The target was a response regulatory domain-containing protein from Chloroflexota.

Target sequence: MIWFLPDLSKQQTISRLVLYTDNMVSIHASGWHGGRLMTWLIAEDEADIRGLIAMMFQVWGHQPLIFENGQAVWDWLDKVENKSYDGPLPELVLMDIRMPGKRGNEIANRMRSLASLKNCPIVLMTAYALSEAEQTQMKNNDGVDQILTKPLPDFEELRSLLHNIHRQAQTTA

Starting binder sequence: MSEKEVHAKLVALSKALMDLFNLIKDEEKKDEEAEEFFKEASKYLDKQGLSEDQKDYVISKLRMFFSGMKKLKL

Co-folded model of the target and the binder:
Amino acid sequence: MIWFLPDLSKQQTISRLVLYTDNMVSIHASGWHGGRLMTWLIAEDEADIRGLIAMMFQVWGHQPLIFENGQAVWDWLDKVENKSYDGPLPELVLMDIRMPGKRGNEIANRMRSLASLKNCPIVLMTAYALSEAEQTQMKNNDGVDQILTKPLPDFEELRSLLHNIHRQAQTTA
Amino acid sequence: MSEKEVHAKLVALSKALMDLFNLIKDEEKKDEEAEEFFKEASKYLDKQGLSEDQKDYVISKLRMFFSGMKKLKL
């Protein structure tokens, strides 16, 4: 049963949340969500947003694979392609469209050409509203599964959205 | 304390901070509430036996997480 927060003082509320941490990890993260350890990729050039998303992945029970810009992702793809990368491959990708170096849709296009990554769901983020034609082009020509406009949905909505996309990719693969 | 145990506490506290962030409706009050959270988290970590360096690391990561949540909501 999810606990109820009556008219507690500010200090009592904060103290209760902090004390709850050991119990929350045991109750909510372990078995209820049914998750195995997965690797999810985040590429974002703003450090605070990159750190937020990486921690969100960890709170959801996933290992983040973190890149600071599109060129770093592109260089990593070189290692995947030439088989010199020996880490886990991501099972979901979340990245900005506009980053220094390669753009997110260019990265998506290249991932579709690599056998080991071609079925990985790819979600792009944008600060700008894209026209329907632009979205359609990225989905059809670059293999992008979903495009999210910033500001992103709240934490629970984002969690549901990304896990649903991952689940749908599992049933079609 | 081991890196694994420190990380588990960081993840658990990050969840708690996110829950607090979502409870506070007044965006301008979120900074004030977060500072109180960091003080309480510091007290909790002292009782858990982290070294000062480990505590500083965890608090620093919590502050970055809070800053990211603010920017994402914008």

Every structure and binding outcome described here was computed rather than measured.

## Mutant 1: L13V

Binder L13, in the first helix, rested against target T21. Shortening it to valine was predicted to strengthen binding greatly, and this mutant became the incumbent. V13 only grazed target V18, but binder V11 gained target V25 and M55, and binder A12 reached target D22. The benefit may have come through these neighbours, although the contacts did not establish a cause.

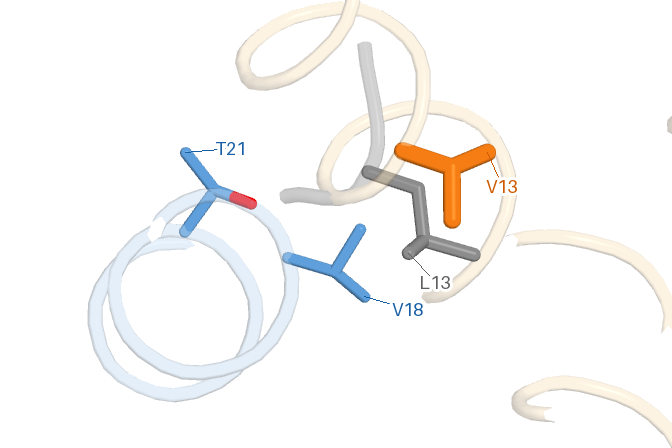
L13V, with the old side chain in gray, the new one in orange, and target V18 and T21 in blue. Here and below, any dashes link polar atoms that lie close in one sampled model; the text goes by what most predictions agree on, which may be fewer bonds.

## Mutant 2: A8N, S14F, K15Q

Binder A8 grazed target V25, S14 lay against target M55, and K15 touched target T21 and V59. The triple mutant came out behind in the prediction. F14 reached target L52, M55, M56 and V59, Q15 kept only V59, and N8 had no steady partner. The binder shifted, perhaps to accommodate the phenylalanine, but no mutation was tested alone.

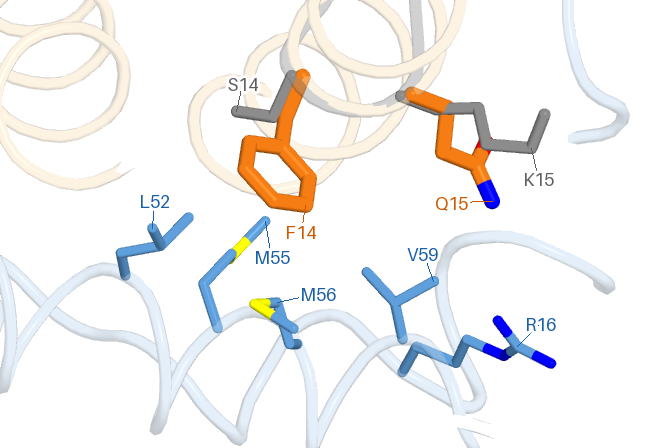
K15Q and S14F near target R16, L52, M55, M56 and V59, with the old binder overlaid on the new pose.

## Mutant 3: M18W

Binder M18 occupied a hydrophobic patch formed by target M55, M56, V59 and F155. Tryptophan was predicted to destabilize the complex severely. Of those partners it retained only F155, and the binder moved, suggesting that a rigid indole could not fit where flexible methionine had.

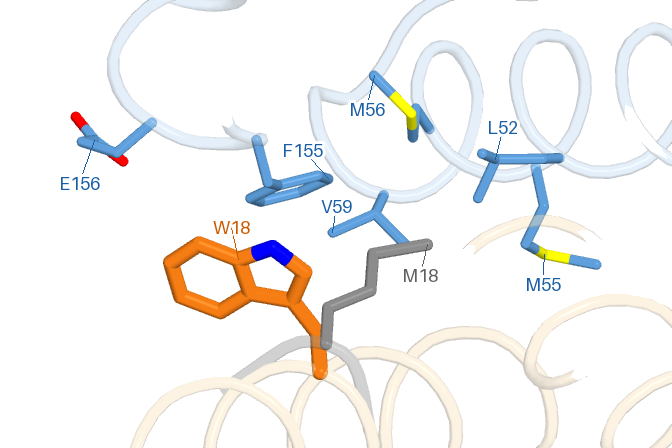
M18W beside target L52, M55, M56, V59, F155 and E156.

## Mutant 4: L10K, F37D, M69Q

Binder L10 contacted target M55, F37 covered target I14 and V18, and M69 met target L52 and F155. With all three replaced, the design was expected to be a far weaker binder. It could not be placed reliably on the target, plausibly because each helix had exchanged a hydrophobic contact for a charged or polar group.

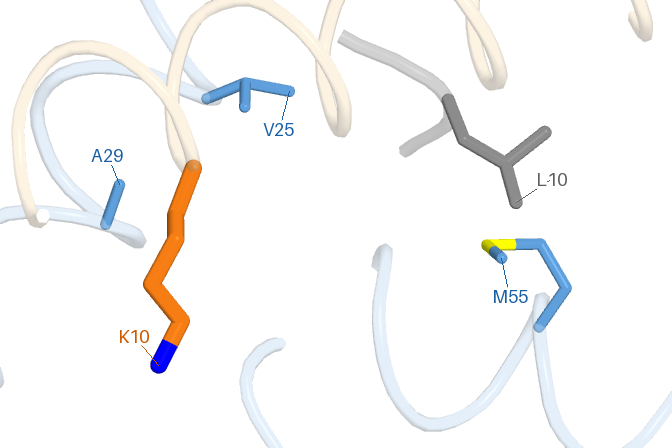
L10K overlaid on the earlier pose, near target V25, A29 and M55.

## Mutant 5: N22D

Binder N22, in the first helix, made only glancing contact with target D154. Aspartate was predicted to stabilize the complex and was carried forward. It settled against target D154 and F155 and hydrogen-bonded to the backbone of F155 and E156. Backbone amides at the start of a helix suit a carboxylate, which probably outweighed repulsion from D154.

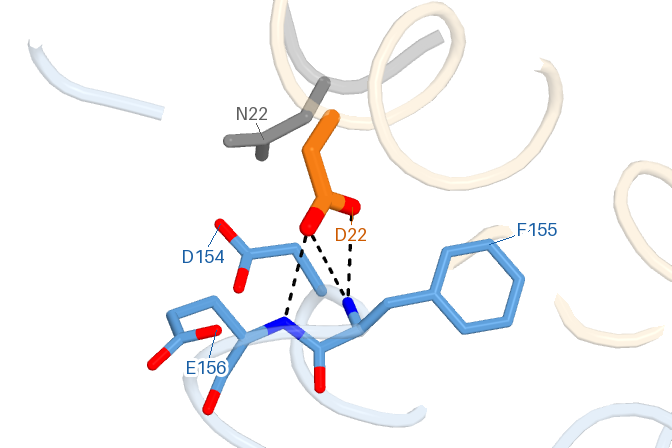
N22D beside target D154, F155 and E156.

## Mutant 6: L72F

In the third helix, binder L72 touched target I49, I53, K150 and L152, sharing a backbone hydrogen bond with L152. Phenylalanine was predicted to weaken binding sharply. The ring added target L52, M125, F155 and L158, but the hydrogen bond and K150 contact disappeared. Its bulk may have pried the backbones apart.

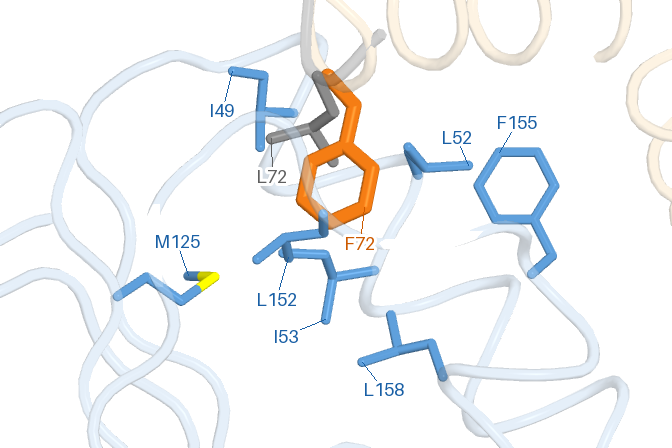
L72F among target I49, L52, I53, M125, L152, F155 and L158.

## Mutant 7: V13Y

Binder V13 had no steady partner in the incumbent. Tyrosine left predicted binding about the same and was not retained. Y13 lay against target V18 and T21, so covering this surface apparently added little.

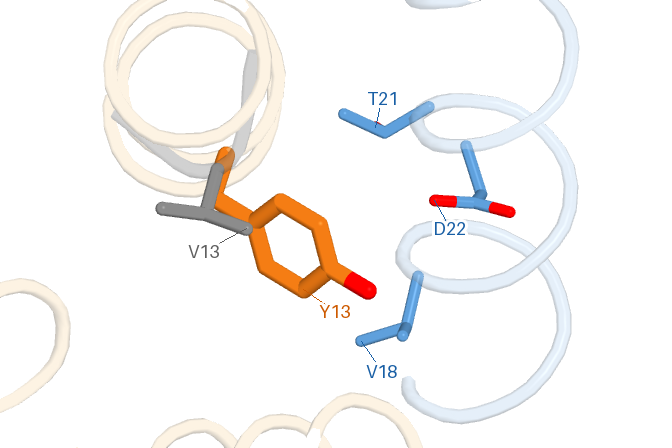
V13Y near target V18, T21 and D22.

## Mutant 8: M18V, D19N, Q48F

Binder M18 contacted target M56, V59 and F155, D19 brushed target Y20, and Q48 made no lasting contact. This mutant fell far behind in the prediction, with no dependable binding geometry. Short, branched valine may have underfilled the methionine's site, although its effect was not isolated.

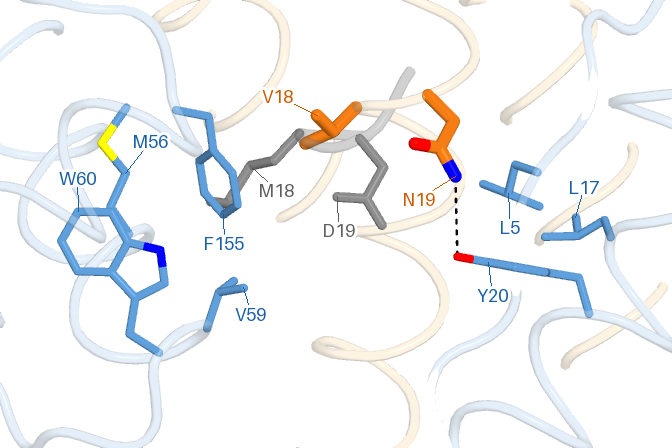
M18V and D19N with target L5, L17, Y20, M56, V59, W60 and F155.

## Mutant 9: M18T, G68Y, K71D

Binder M18 sat on target M56, V59 and F155, G68 skimmed target D48, I49 and L52, and K71 formed a salt bridge with D48. Together the mutations were predicted to destabilize the complex greatly, and no reliable arrangement emerged. Lost hydrophobic packing, crowding by tyrosine and repulsion from target D48 could each have contributed.

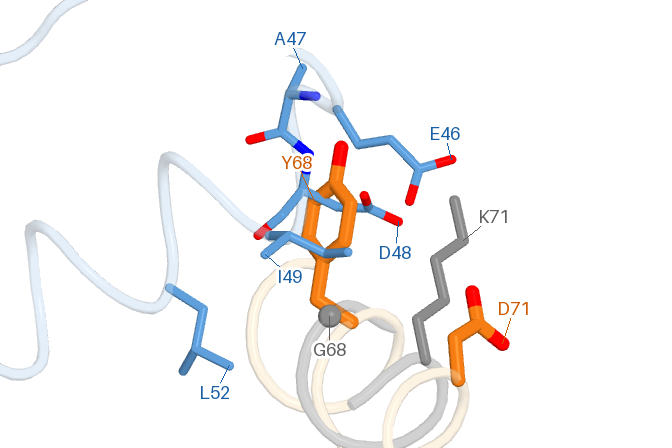
G68Y and K71D overlaid on the earlier pose, near target E46, A47, D48, I49 and L52.

## Mutant 10: E40Y

Binder E40, in the second helix, leaned on target I14. The tyrosine mutant drew level in the prediction, so the incumbent stayed. Y40 touched target I14, S15 and V18 and hydrogen-bonded to S15, but these additions brought no evident benefit.

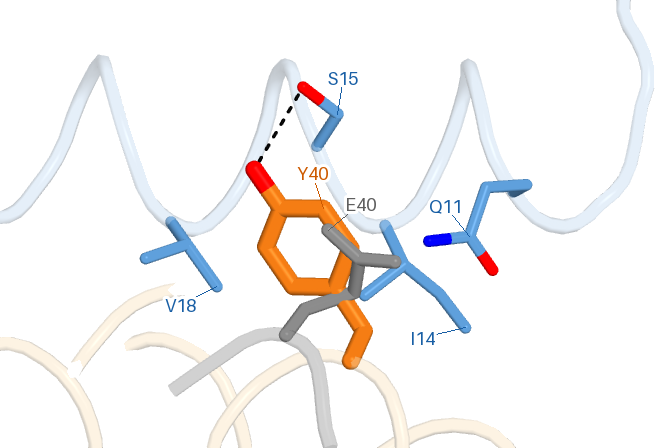
E40Y beside target Q11, I14, S15 and V18.

## Mutant 11: L20M, F37I, E40N

Binder L20 lacked a steady partner, while F37 grazed target I14 and E40 rested on it. The combination was expected to bind much more weakly. M20 reached target L17, I37 had no steady contact, and N40 only brushed target I14 and L17. These modest changes did not explain so large a loss.

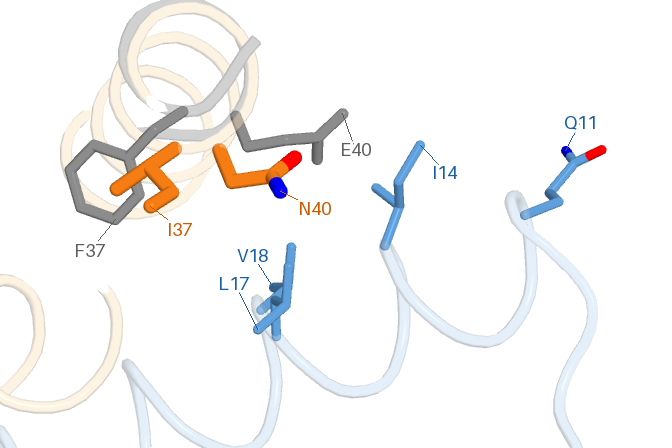
E40N and F37I near target Q11, I14, L17 and V18.

## Mutant 12: L10F, A16W, D22E

Binder L10 touched target M55, A16 touched target L17, and binder D22 held the backbone of target F155 and E156. Enlarging all three was predicted to weaken binding severely, leaving the binder's placement uncertain. The aromatic rings may have crowded the interface, or glutamate may have overshot the backbone amides.

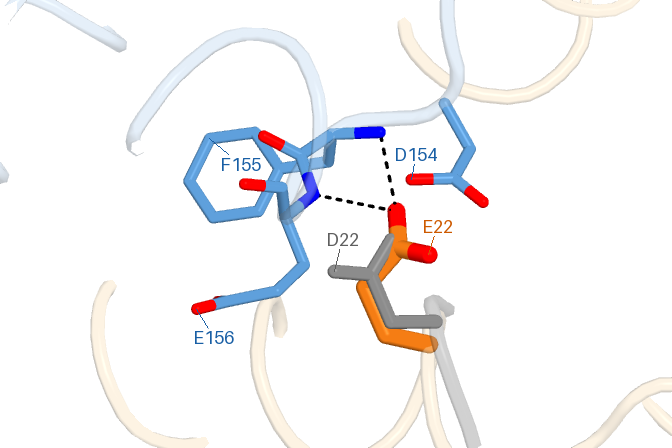
D22E beside target D154, F155 and E156.

## Mutant 13: F65H

Binder F65, in the third helix, lay across target G51, L52 and M55. Histidine came out far behind in the prediction and gave no trustworthy complex. The smaller, more polar ring was probably a poor match for this hydrophobic surface.

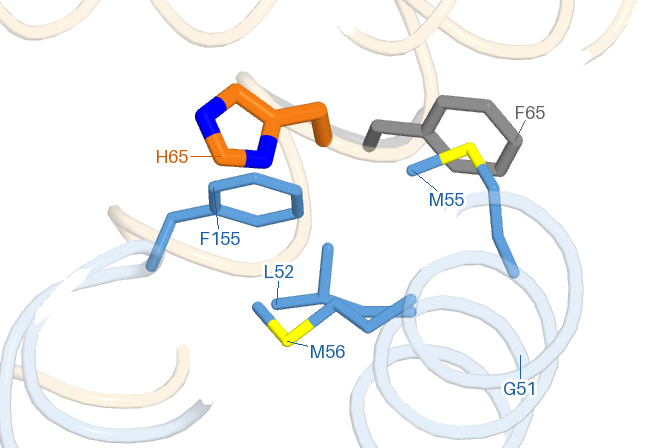
F65H with target G51, L52, M55, M56 and F155.

## Mutant 14: D19N

Binder D19 lightly touched target Y20. Asparagine made no appreciable difference to predicted binding and was not kept. The same faint contact persisted, suggesting that the charge mattered little and that mutant 8 had suffered mainly from its other mutations.

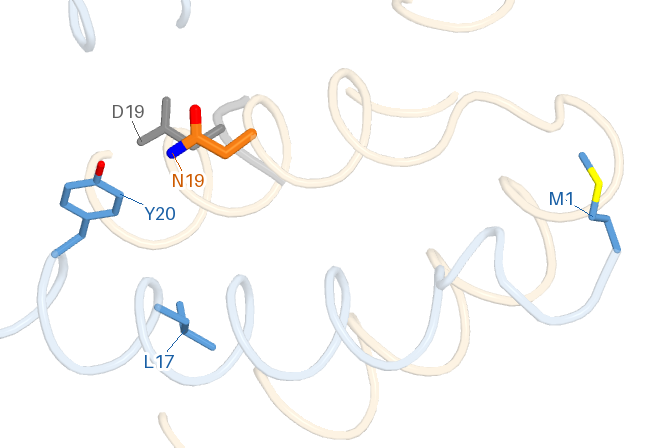
D19N near target M1, L17 and Y20.

## Mutant 15: A8V

Binder A8 just reached target V25. With valine, the design was expected to bind about as well, and the incumbent stood. V8 rested on target V25 and H28, contacts perhaps too peripheral to matter.

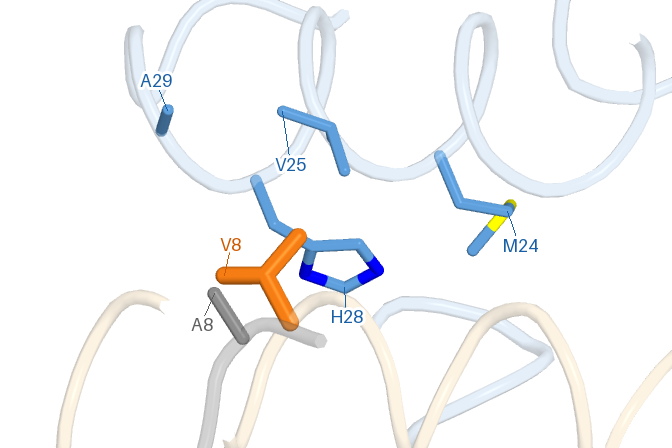
A8V beside target M24, V25, H28 and A29.

## Mutant 16: A12K, V13L, K73M

Binder A12 grazed target T21, V13 had no steady partner, and K73 brushed target P151 and L152. This mutant was expected to be a stronger binder and became the incumbent. K12 formed a salt bridge with target D22, M73 lay against target F155, and the restored L13 made no lasting contact. Charge pairing and hydrophobic packing were both plausible contributors, but neither was isolated.

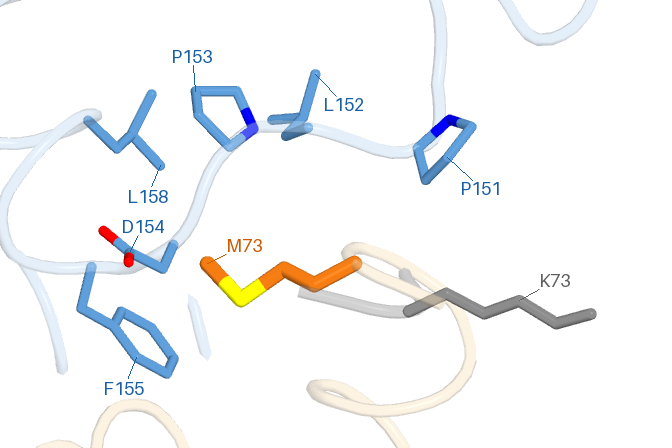
K73M with target P151, L152, P153, D154, F155 and L158.

## Mutant 17: E33K

Binder E33 formed a salt bridge with target K10. Reversing its charge left the predicted stability of the complex essentially unchanged, and E33 was retained. K33 only skimmed target K10 and I14, while binder E40 gained a hydrogen bond to target S15. The bridge was apparently dispensable, or its loss was offset.

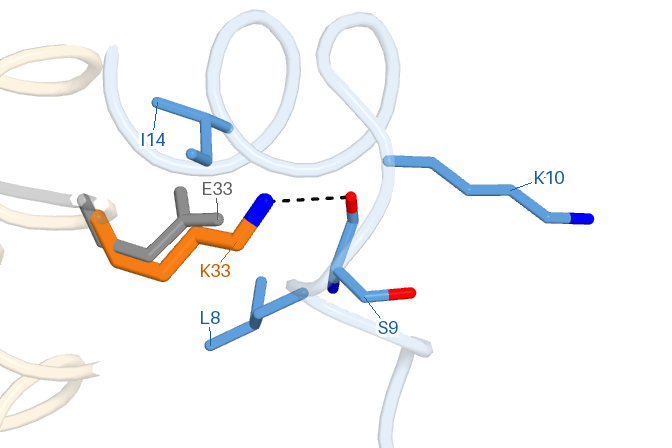
E33K near target L8, S9, K10 and I14.

## Mutant 18: S67K

Binder S67 hydrogen-bonded to target D48. Lysine came out even in the prediction and was not adopted. It touched D48 without a hydrogen bond or salt bridge, so general charge attraction may have compensated for the lost bond.

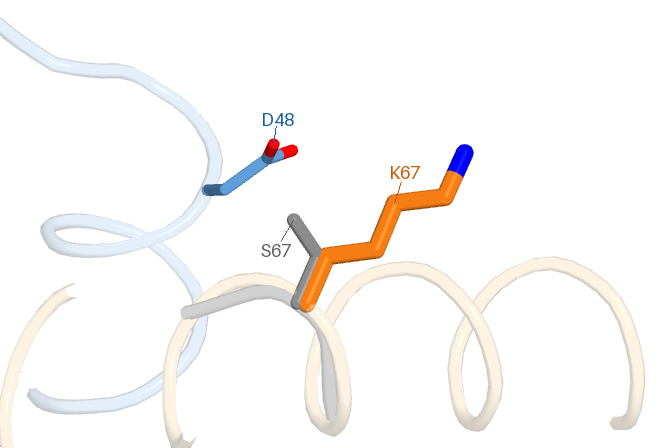
S67K beside target D48.

## What the predictions favored

The best design overall was mutant 16: MSEKEVHAKLVKLSKALMDLFDLIKDEEKKDEEAEEFFKEASKYLDKQGLSEDQKDYVISKLRMFFSGMKKLML

It differed from the start by A12K, N22D and K73M, position 13 having returned to leucine, and was predicted to bind far more strongly.

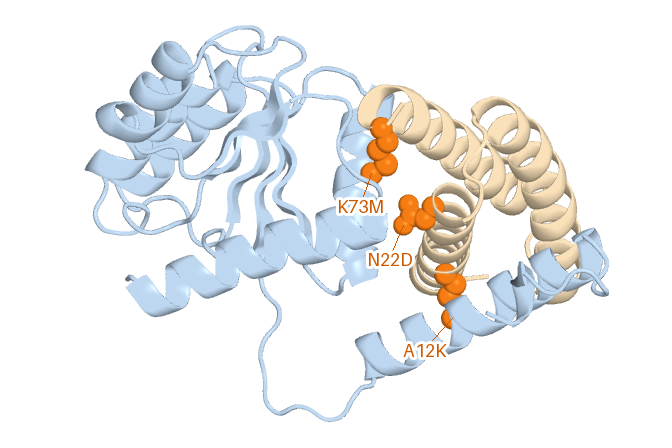
The final complex, with the target in pale blue, the binder in pale orange, and side chains differing from the start as orange spheres.

The predictions favored a binder whose first and third helices covered the hydrophobic surface around target L52, M55, M56, V59 and F155. Single mutations supported flexible methionine at binder position 18, a nonpolar ring at 65, and leucine at 72 with its backbone bond to target L152. Binder L10, V11 and M69 completed this packing.

Around that core, the predictions favored aspartate at binder position 22, facing the backbone of target F155 and E156. Binder K12, paired with target D22, and M73, against target F155, were favored as a set with L13. Binder K71 kept its salt bridge with target D48, although it was never changed alone.

The changes to avoid were larger rings at binder positions 18 and 72 and polar replacements in the hydrophobic core. Extra contacts from V8, Y13 or Y40 of the binder brought no predicted gain, suggesting that fit at the core mattered more than wider coverage of the target.